# Substitutions in a minibinder against a bacterial lipoprotein component

The target is a bacterial ABC-type transport auxiliary lipoprotein component domain-containing protein.

Target sequence: MQRKNSISTFFQLSLLLGLIIFTTSCGAQRTYQTAPPTEGLARFVIIEIPDFKTSLTYVPPDSLWSIPNEIADRLKRDQTFVGVSRSPLDVTEGVMVLEGTITKLEPKEWYEQAVRTVKVAAEVRFLDKRDHRVIAEATFEGTSKAGAVSGGVPFAYSRLADEIVRYINANYTP

Starting binder: MEDFSYRELLIAASFFFKNPEDSNPGAFIRFLKKIFKNVEELKKFIKNSKDFKKVKEVLEKFIKLFEKLE

In silico complex, binder last:
């Protein structure tokens, strides 16, 4: 008889359904949370933007604060949040944290950066400061124009900041 | 509709008081309009807020702007 197979198949199907639901909740919600739900980023009154981090030894240390400074400046101009803080806050309620990690800066050498197209990438996590829950996670890239008068690296950083802020504003809708 | 909390109002106003250069008046007014239906509710809240002088001072500065901007 196939009773043992039927019970085993039902149990396996139940585990698969549970796994699919669990995976869909975790993975789909992360991907879906980058889409604009009305309860997205508007629930936060203050955004906290600490220095970025990196494991790349060739990234200049000033990049770690200059990129978040540019993000903060743009958000202040856009008046998206009531407050924008580059310093750690004592309070956690109503605060979202933007954590960035620089994962790419090409070309690596400063003298090539001056004359070639520069690419910078960051992995960014948006966290509810209250419970450290990940609200959204995405990778962003900024690219300088070849032959740009303004130089490669600052322009690439500016483009990276633009992309991050564009994402924030697109997902802020009430 | 977003839920707001009394604590979020206190946090926002306190931040504005401590860090005016990092605070956004336009965003604060939009936030206040989510909480208070009209200027009279805002004034009533200010009047009844006995333990939050700094918050009171910030909110009082926004009464005219709240009225003007609807």
């Amino acid at each position: 008889m196939q009773r043992k197979n039927s019970i085993s198949t039902f149990f396996q199907l139940s585990l698969l359904l549970g796994l699919i639901i669990f995976t869909t909740s975790c993975g789909a919600q992360r991907t879906y949370q980058t889409a604009p739900p009305t309860e997205g980023l508007a629930r936060f009154v203050i955004i906290e933007i600490p220095d970025f981090k990196t494991s790349l030894t060739y990234v200049p240390p000033d990049s770690l604060w200059s990129i978040p400074n540019e993000i903060a400046d743009r958000l202040k101009r856009d008046q998206t949040f009531v407050g924008v803080s580059r310093s750690p806050l004592d309070v956690t309620e109503g605060v979202m944290v933007l954590e960035g990690t620089i994962t790419k800066l090409e070309p690596k050498e400063w003298y090539e950066q001056a004359v070639r197209t520069v690419k910078v990438a960051a992995e960014v996590r948006f966290l509810d400061k209250r419970d450290h829950r990940v609200i959204a996670e995405a990778t962003f890239e900024g690219t300088s124009k070849a032959g740009a008068v303004s130089g490669g690296v600052p322009f690439a950083y500016s483009r990276l900041a633009d992309e991050i802020v564009r994402y924030i504003n697109a997902n802020y809708t009430p | 509709m977003e839920d707001f909390s009394y604590r979020e109002l206190l946090i926002a106003a306190s931040f504005f008081f401590k860090n005016p250069e990092d605070s956004n008046p336009g965003a604060f007014i939009r936030f206040l309009k989510k909480i208070f239906k009209n200027v009279e509710e805002l004034k009533k809240f200010i009047k009844n807020s006995k333990d939050f002088k700094k918050v009171k001072e910030v909110l009082e500065k926004f009464i005219k702007l709240f009225e003007k901007l609807e």

Every structure and every effect on binding here is a computational prediction, not a measurement.

## Mutant 1

What happens on changing binder Ala12 to Glu?

Result: The mutant ranks far worse than the starting design. Ala12, in the first helix, rests against target Val45, and with Glu the binder cannot be placed reliably. A larger, charged side chain probably fits poorly against this hydrophobic spot.

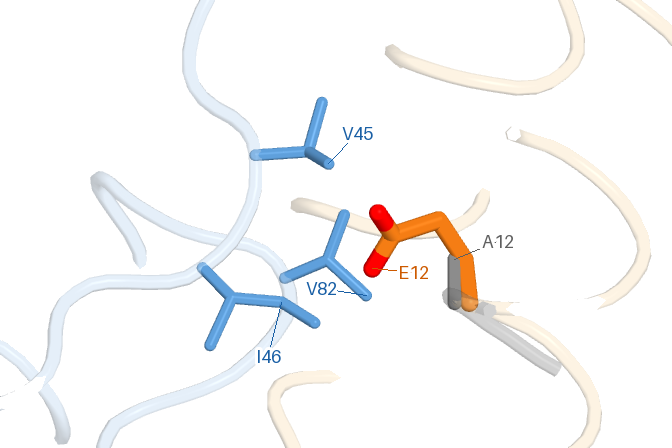
Ala12 to Glu, with the old side chain gray, the new one orange and target Val45, Ile46 and Val82 blue. The close-ups each come from a single predicted structure, whose polar contacts are dashed; some don't hold up in repeat predictions, and the text doesn't count them.

## Mutant 2

How does the binder fare with Glu21 to Asp, Ser23 to Phe, Ala27 to Glu and Phe28 to Tyr?

Result: It comes out far behind the start, with no dependable predicted placement. Loop residues 21 and 23 only graze the target, but in the second helix Ala27 nestles against target Gln79, Phe81 and Val82, and Phe28 also meets Val82. Burying a charge at position 27 is a plausible cause, though not an isolated one.

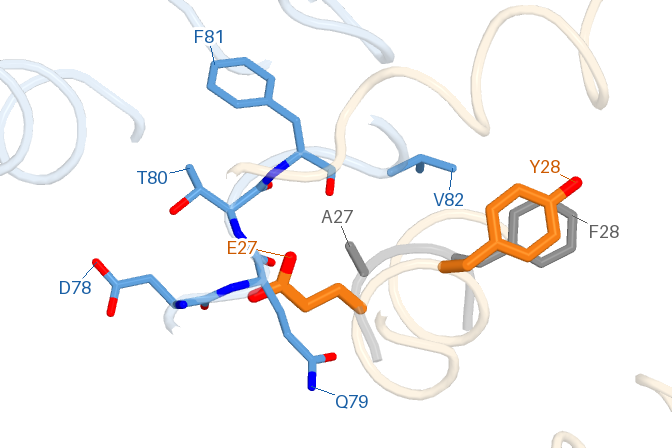
Ala27 to Glu and Phe28 to Tyr, overlaid on the earlier pose, near target Gln79, Phe81 and Val82.

## Mutant 3

What does Asn24 to Gln do in the binder's loop?

Result: It is predicted to improve binding, and this mutant becomes the running best. Gln keeps Asn's contacts with target Lys76, Gln79, Phe81 and Val82, and adds a side-chain hydrogen bond to the Val82 backbone. The extra methylene may give the amide the necessary reach. Elsewhere, target Val82 gains contact with binder Ala12 and loses it with binder Phe31.

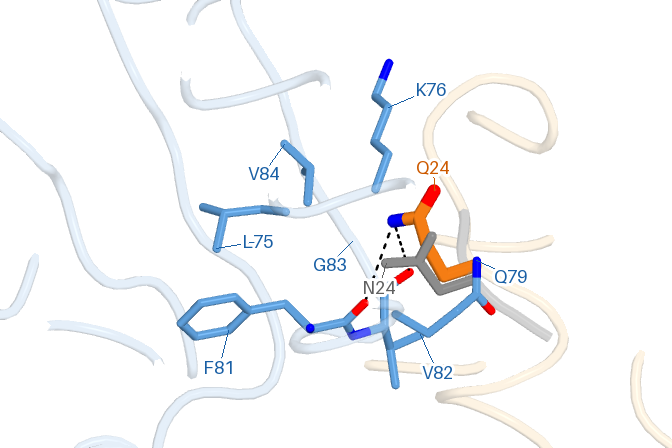
Asn24 to Gln among target Lys76, Gln79, Phe81 and Val82.

## Mutant 4

What follows from Phe4 to Glu, Ala12 to Gly and Lys34 to Arg in the binder?

Result: The mutant ranks better, and all three substitutions are carried forward. Glu4, like Phe, has no lasting target contact here, while Arg34 just reaches target Pro174. Gly12 only brushes target Val45 and Val82, and binder Glu8 now settles against Val45. Removing a methyl group may let the helix sit differently, but no single substitution can be credited.

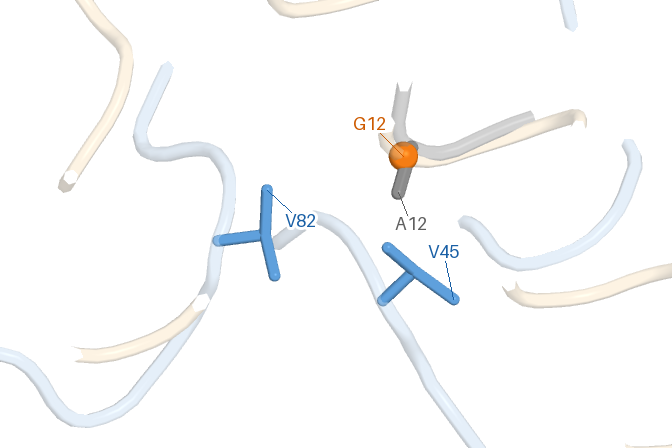
Ala12 to Gly beside target Val45 and Val82.

## Mutant 5

What if the binder takes Arg7 to Tyr, Glu8 to Arg, Gln24 to Glu and Phe28 to Ser?

Result: The set is predicted to be highly damaging, leaving the binding mode uncertain. It removes Arg7's salt bridge to target Glu93 and Phe28's ring from target Val82, and replaces Glu8 beside target Val45. Unlike Gln, a charged Glu24 side chain cannot donate hydrogen bonds to the target backbone. Any of these could contribute.

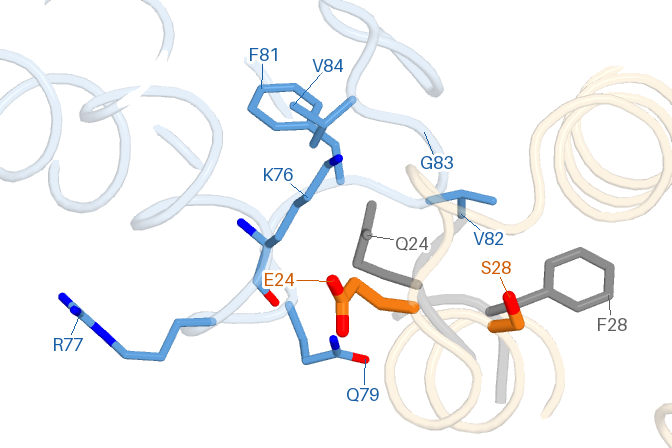
Gln24 to Glu and Phe28 to Ser, overlaid on the earlier pose, near target Lys76, Gln79, Phe81 and Val82.

## Mutant 6

What is the effect of binder Ser23 to Ala?

Result: It is predicted to be neutral and is not kept. Either loop residue only skims target Val82, so the hydroxyl appears to contribute little. Binder Ile11 picks up contact with target Ile46 without evident benefit.

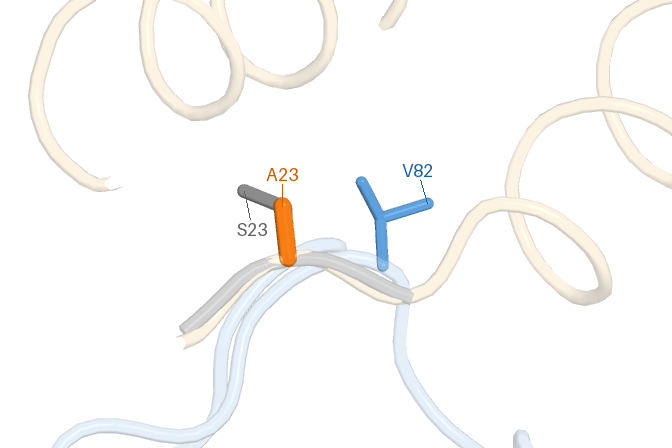
Ser23 to Ala beside target Val82.

## Mutant 7

How do binder Ile11 to Leu, Phe15 to Thr, Asn19 to Tyr and Phe66 to Trp fare together?

Result: They are predicted to be beneficial, and all join the running best. Leu11 keeps target Val45 and exchanges Glu93 for Ile46 and Gly94. The smaller Thr15 retains target Ile46 but gives up Gly83 and Leu89. From the loop, where Asn had no stable contact, Tyr19 lies against target Leu89 and Val91 and hydrogen-bonds to Asp90. Position 66 stays out of the interface.

Binder Asp22 also trades its salt bridge with target Lys76 for packing against Val84 and Ser85 and a hydrogen bond to Ser85. Better coverage of the hydrophobic surface may explain the gain, though the contributions are not separated.

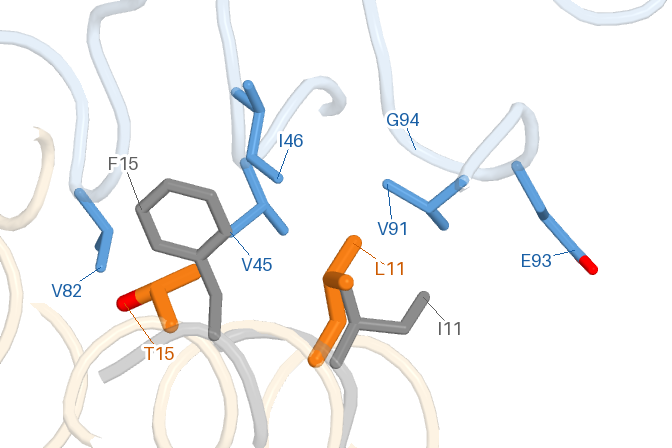
Ile11 to Leu and Phe15 to Thr, with the old binder overlaid on the new pose, near target Val45, Ile46 and Gly94.

## Mutant 8

What comes of binder Leu9 to Ala, Ser23 to Ala and Ile29 to Leu?

Result: This mutant ranks far worse than the running best. Positions 9 and 29 make no persistent target contact before or after, and Ala23 still grazes target Val82, but binder Thr15 loses target Ile46. Since Ala23 was tolerated earlier, the other substitutions may disturb the binder's own packing; their contacts offer no explanation.

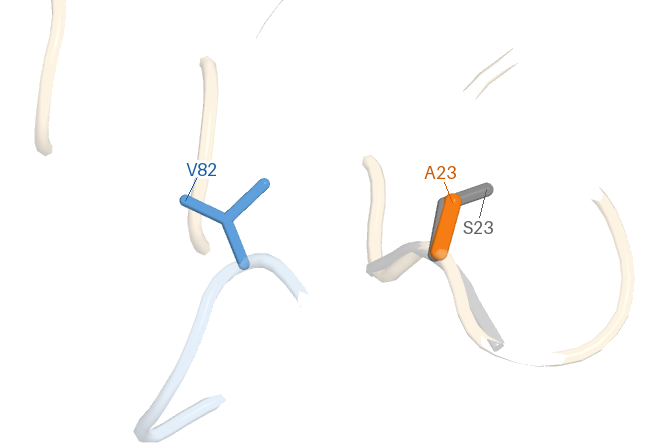
Ser23 to Ala next to target Val82.

## Mutant 9

How does the binder respond to Pro25 to Leu?

Result: The substitution is predicted to impair binding severely. Pro25 lightly touches target Gln79, and with Leu no reliable complex emerges. So slight a contact hardly explains the drop. Proline may instead hold the start of the second helix in shape, next to binder Gln24.

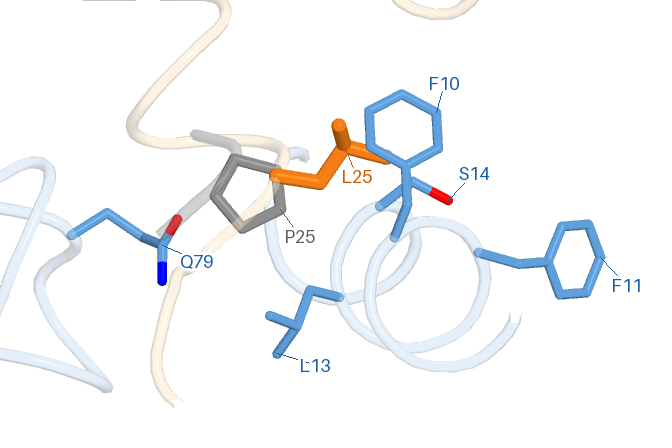
Pro25 to Leu, overlaid on the earlier pose, with target Phe10, Phe11, Leu13, Ser14 and Gln79.

## Mutant 10

What about binder Ile29 to Thr, Arg34 to Glu and Leu65 to Ile?

Result: The mutant comes out far behind in the prediction, and its placement is uncertain. Of the three original residues, only Arg34 engages the target, leaning on Pro174. Reversing its charge may matter, as may altering hydrophobic residues that could support the binder's fold.

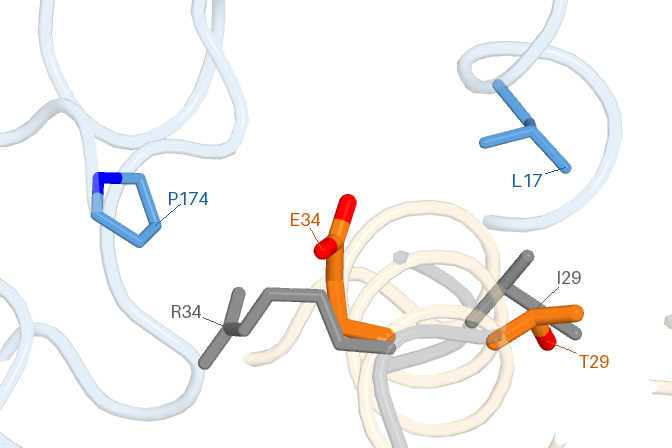
Arg34 to Glu and Ile29 to Thr, overlaid on the earlier pose, with target Leu17 and Pro174.

## Mutant 11

Where do binder Glu4 to Asp, Arg7 to Asp and Asp22 to Met lead?

Result: Together they are predicted to be strongly deleterious. In the running best, Glu4 and Arg7 form salt bridges with target Arg43 and Glu93 respectively, and both vanish. Met22 keeps the backbone hydrogen bond to target Val84 and spreads onto Ile46, Gly83 and Leu89, but loses the hydrogen bond to Ser85. The added packing apparently cannot offset the lost polar pairings.

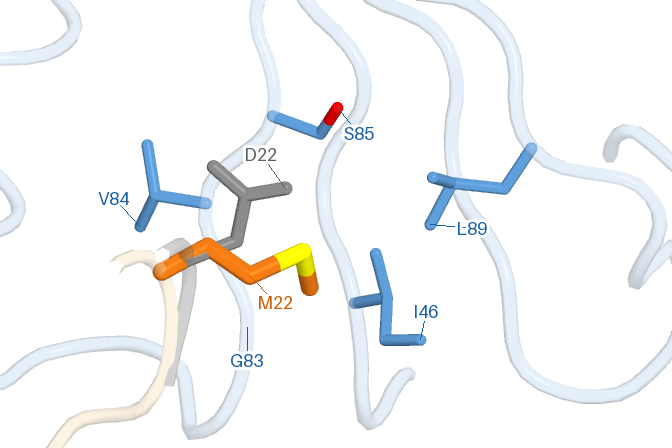
Asp22 to Met among target Ile46, Gly83, Val84, Ser85 and Leu89.

## Mutant 12

What happens with binder Glu8 to Ile, Phe16 to Asn and Ile29 to Tyr?

Result: The design ranks far worse and finds no convincing position on the target. In the running best, Glu8 rests on target Val45 and Phe16 on target Val82, while Ile29 is outside the interface. Small, polar Asn is probably a poor replacement for the ring, although the other substitutions may share the blame.

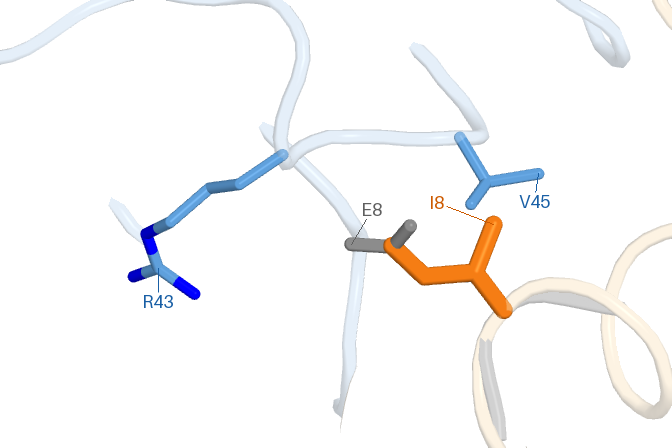
Glu8 to Ile near target Arg43 and Val45.

## Mutant 13

What do binder Arg7 to Trp, Phe17 to Leu and Glu21 to Asn do?

Result: A large loss in binding is predicted. Trp7 lies against target Glu93 but cannot replace the salt bridge. Position 17 remains off the interface, and position 21 loses a faint contact with target Lys76. Binder Leu11 also leaves target Ile46, and binder Asp22 loses its hydrogen bond to target Ser85, suggesting a wider loosening.

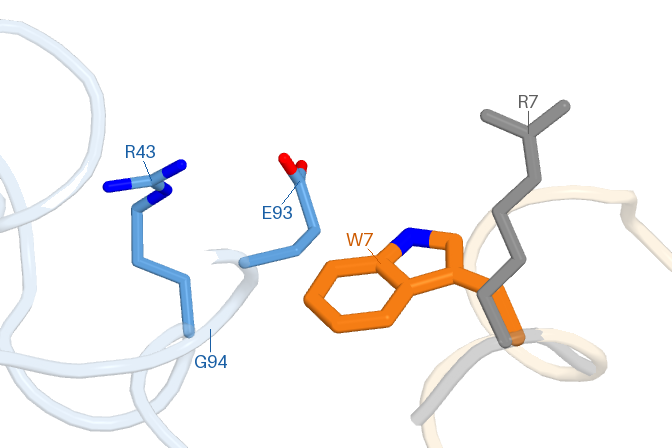
Arg7 to Trp near target Arg43, Glu93 and Gly94.

## Mutant 14

How does the binder rank with Glu8 to Lys, Leu11 to Met, Ser23 to Leu and Lys54 to Gly?

Result: It falls far behind the running best in the prediction. The binder shifts: position 8 moves from target Val45 to Glu93, Met11 loses Leu's hold on target Val45, Ile46 and Gly94, and binder Arg7 loses its salt bridge. Contacts at 23 and 54 are unchanged. Lys8 may compete with Arg7 for the same carboxylate, and Met11 may fit less snugly.

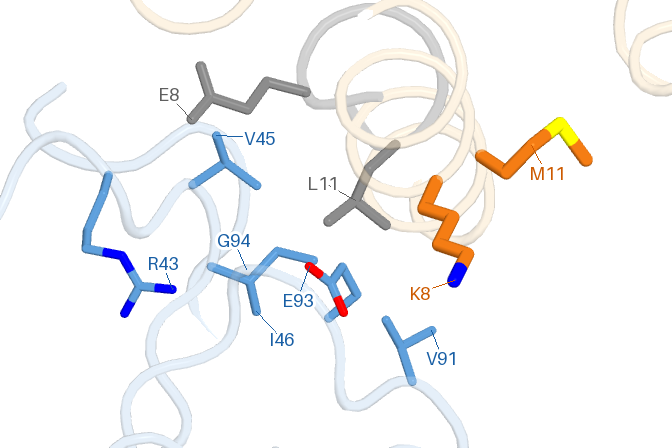
Leu11 to Met and Glu8 to Lys near target Val45, Ile46, Glu93 and Gly94.

## Mutant 15

What is the effect of binder Tyr19 to Phe?

Result: It is predicted to be highly damaging, and the complex is no longer modelled with confidence. Phe retains the ring that meets target Leu89 and Val91 but lacks the hydroxyl, which suggests that the hydrogen bond to target Asp90 helps anchor the loop.

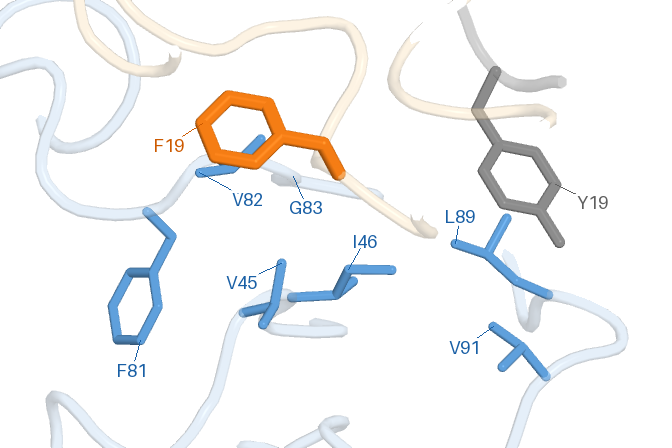
Tyr19 to Phe, overlaid on the earlier pose, with target Ile46, Leu89 and Val91.

## What the predictions favor

Mutant 7 is the overall best, ranking far better than the start with a confidently predicted interface. It carries Phe4 to Glu, Ile11 to Leu, Ala12 to Gly, Phe15 to Thr, Asn19 to Tyr, Asn24 to Gln, Lys34 to Arg and Phe66 to Trp.

Final binder: MEDESYRELLLGASTFFKYPEDSQPGAFIRFLKRIFKNVEELKKFIKNSKDFKKVKEVLEKFIKLWEKLE

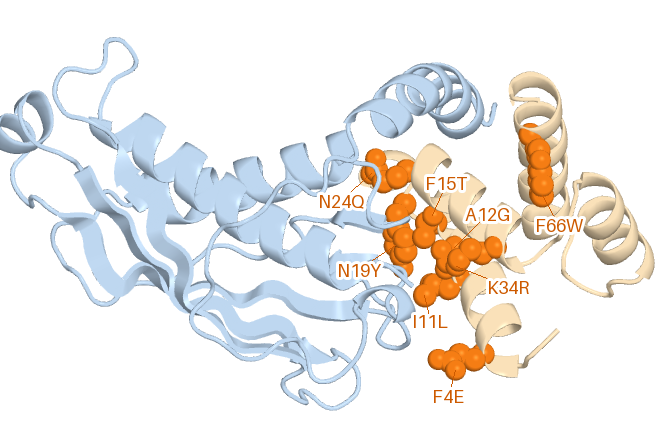
The final complex, with the target pale blue, the binder pale orange and side chains that differ from the start as orange spheres.

The predictions favor a binder that covers the target's hydrophobic surface and secures it with polar contacts. Single substitutions give the clearest guidance: Tyr at binder position 19, offering a ring to target Leu89 and Val91 and a hydroxyl to Asp90; Gln at 24, with a long amide for the target loop from Gln79 to Val82; Pro at 25; and a small, uncharged residue at 12.

Combined substitutions support the rest less directly. Binder Leu11 and Thr15 cover the target's Val45 and Ile46 patch, while the binder's aromatic Phe16 and Phe28 and small Ala27 surround target Val82. Acidic binder Glu4 and basic Arg7 complement target Arg43 and Glu93, and binder Asp22 hydrogen-bonds to the target strand at Val84 and Ser85.

The predictions argue against Glu at binder position 12 and probably 27, and against trading salt bridges or hydrogen bonds for hydrophobic bulk. They also suggest caution with residues such as binder Ile29, which may support the fold without touching the target.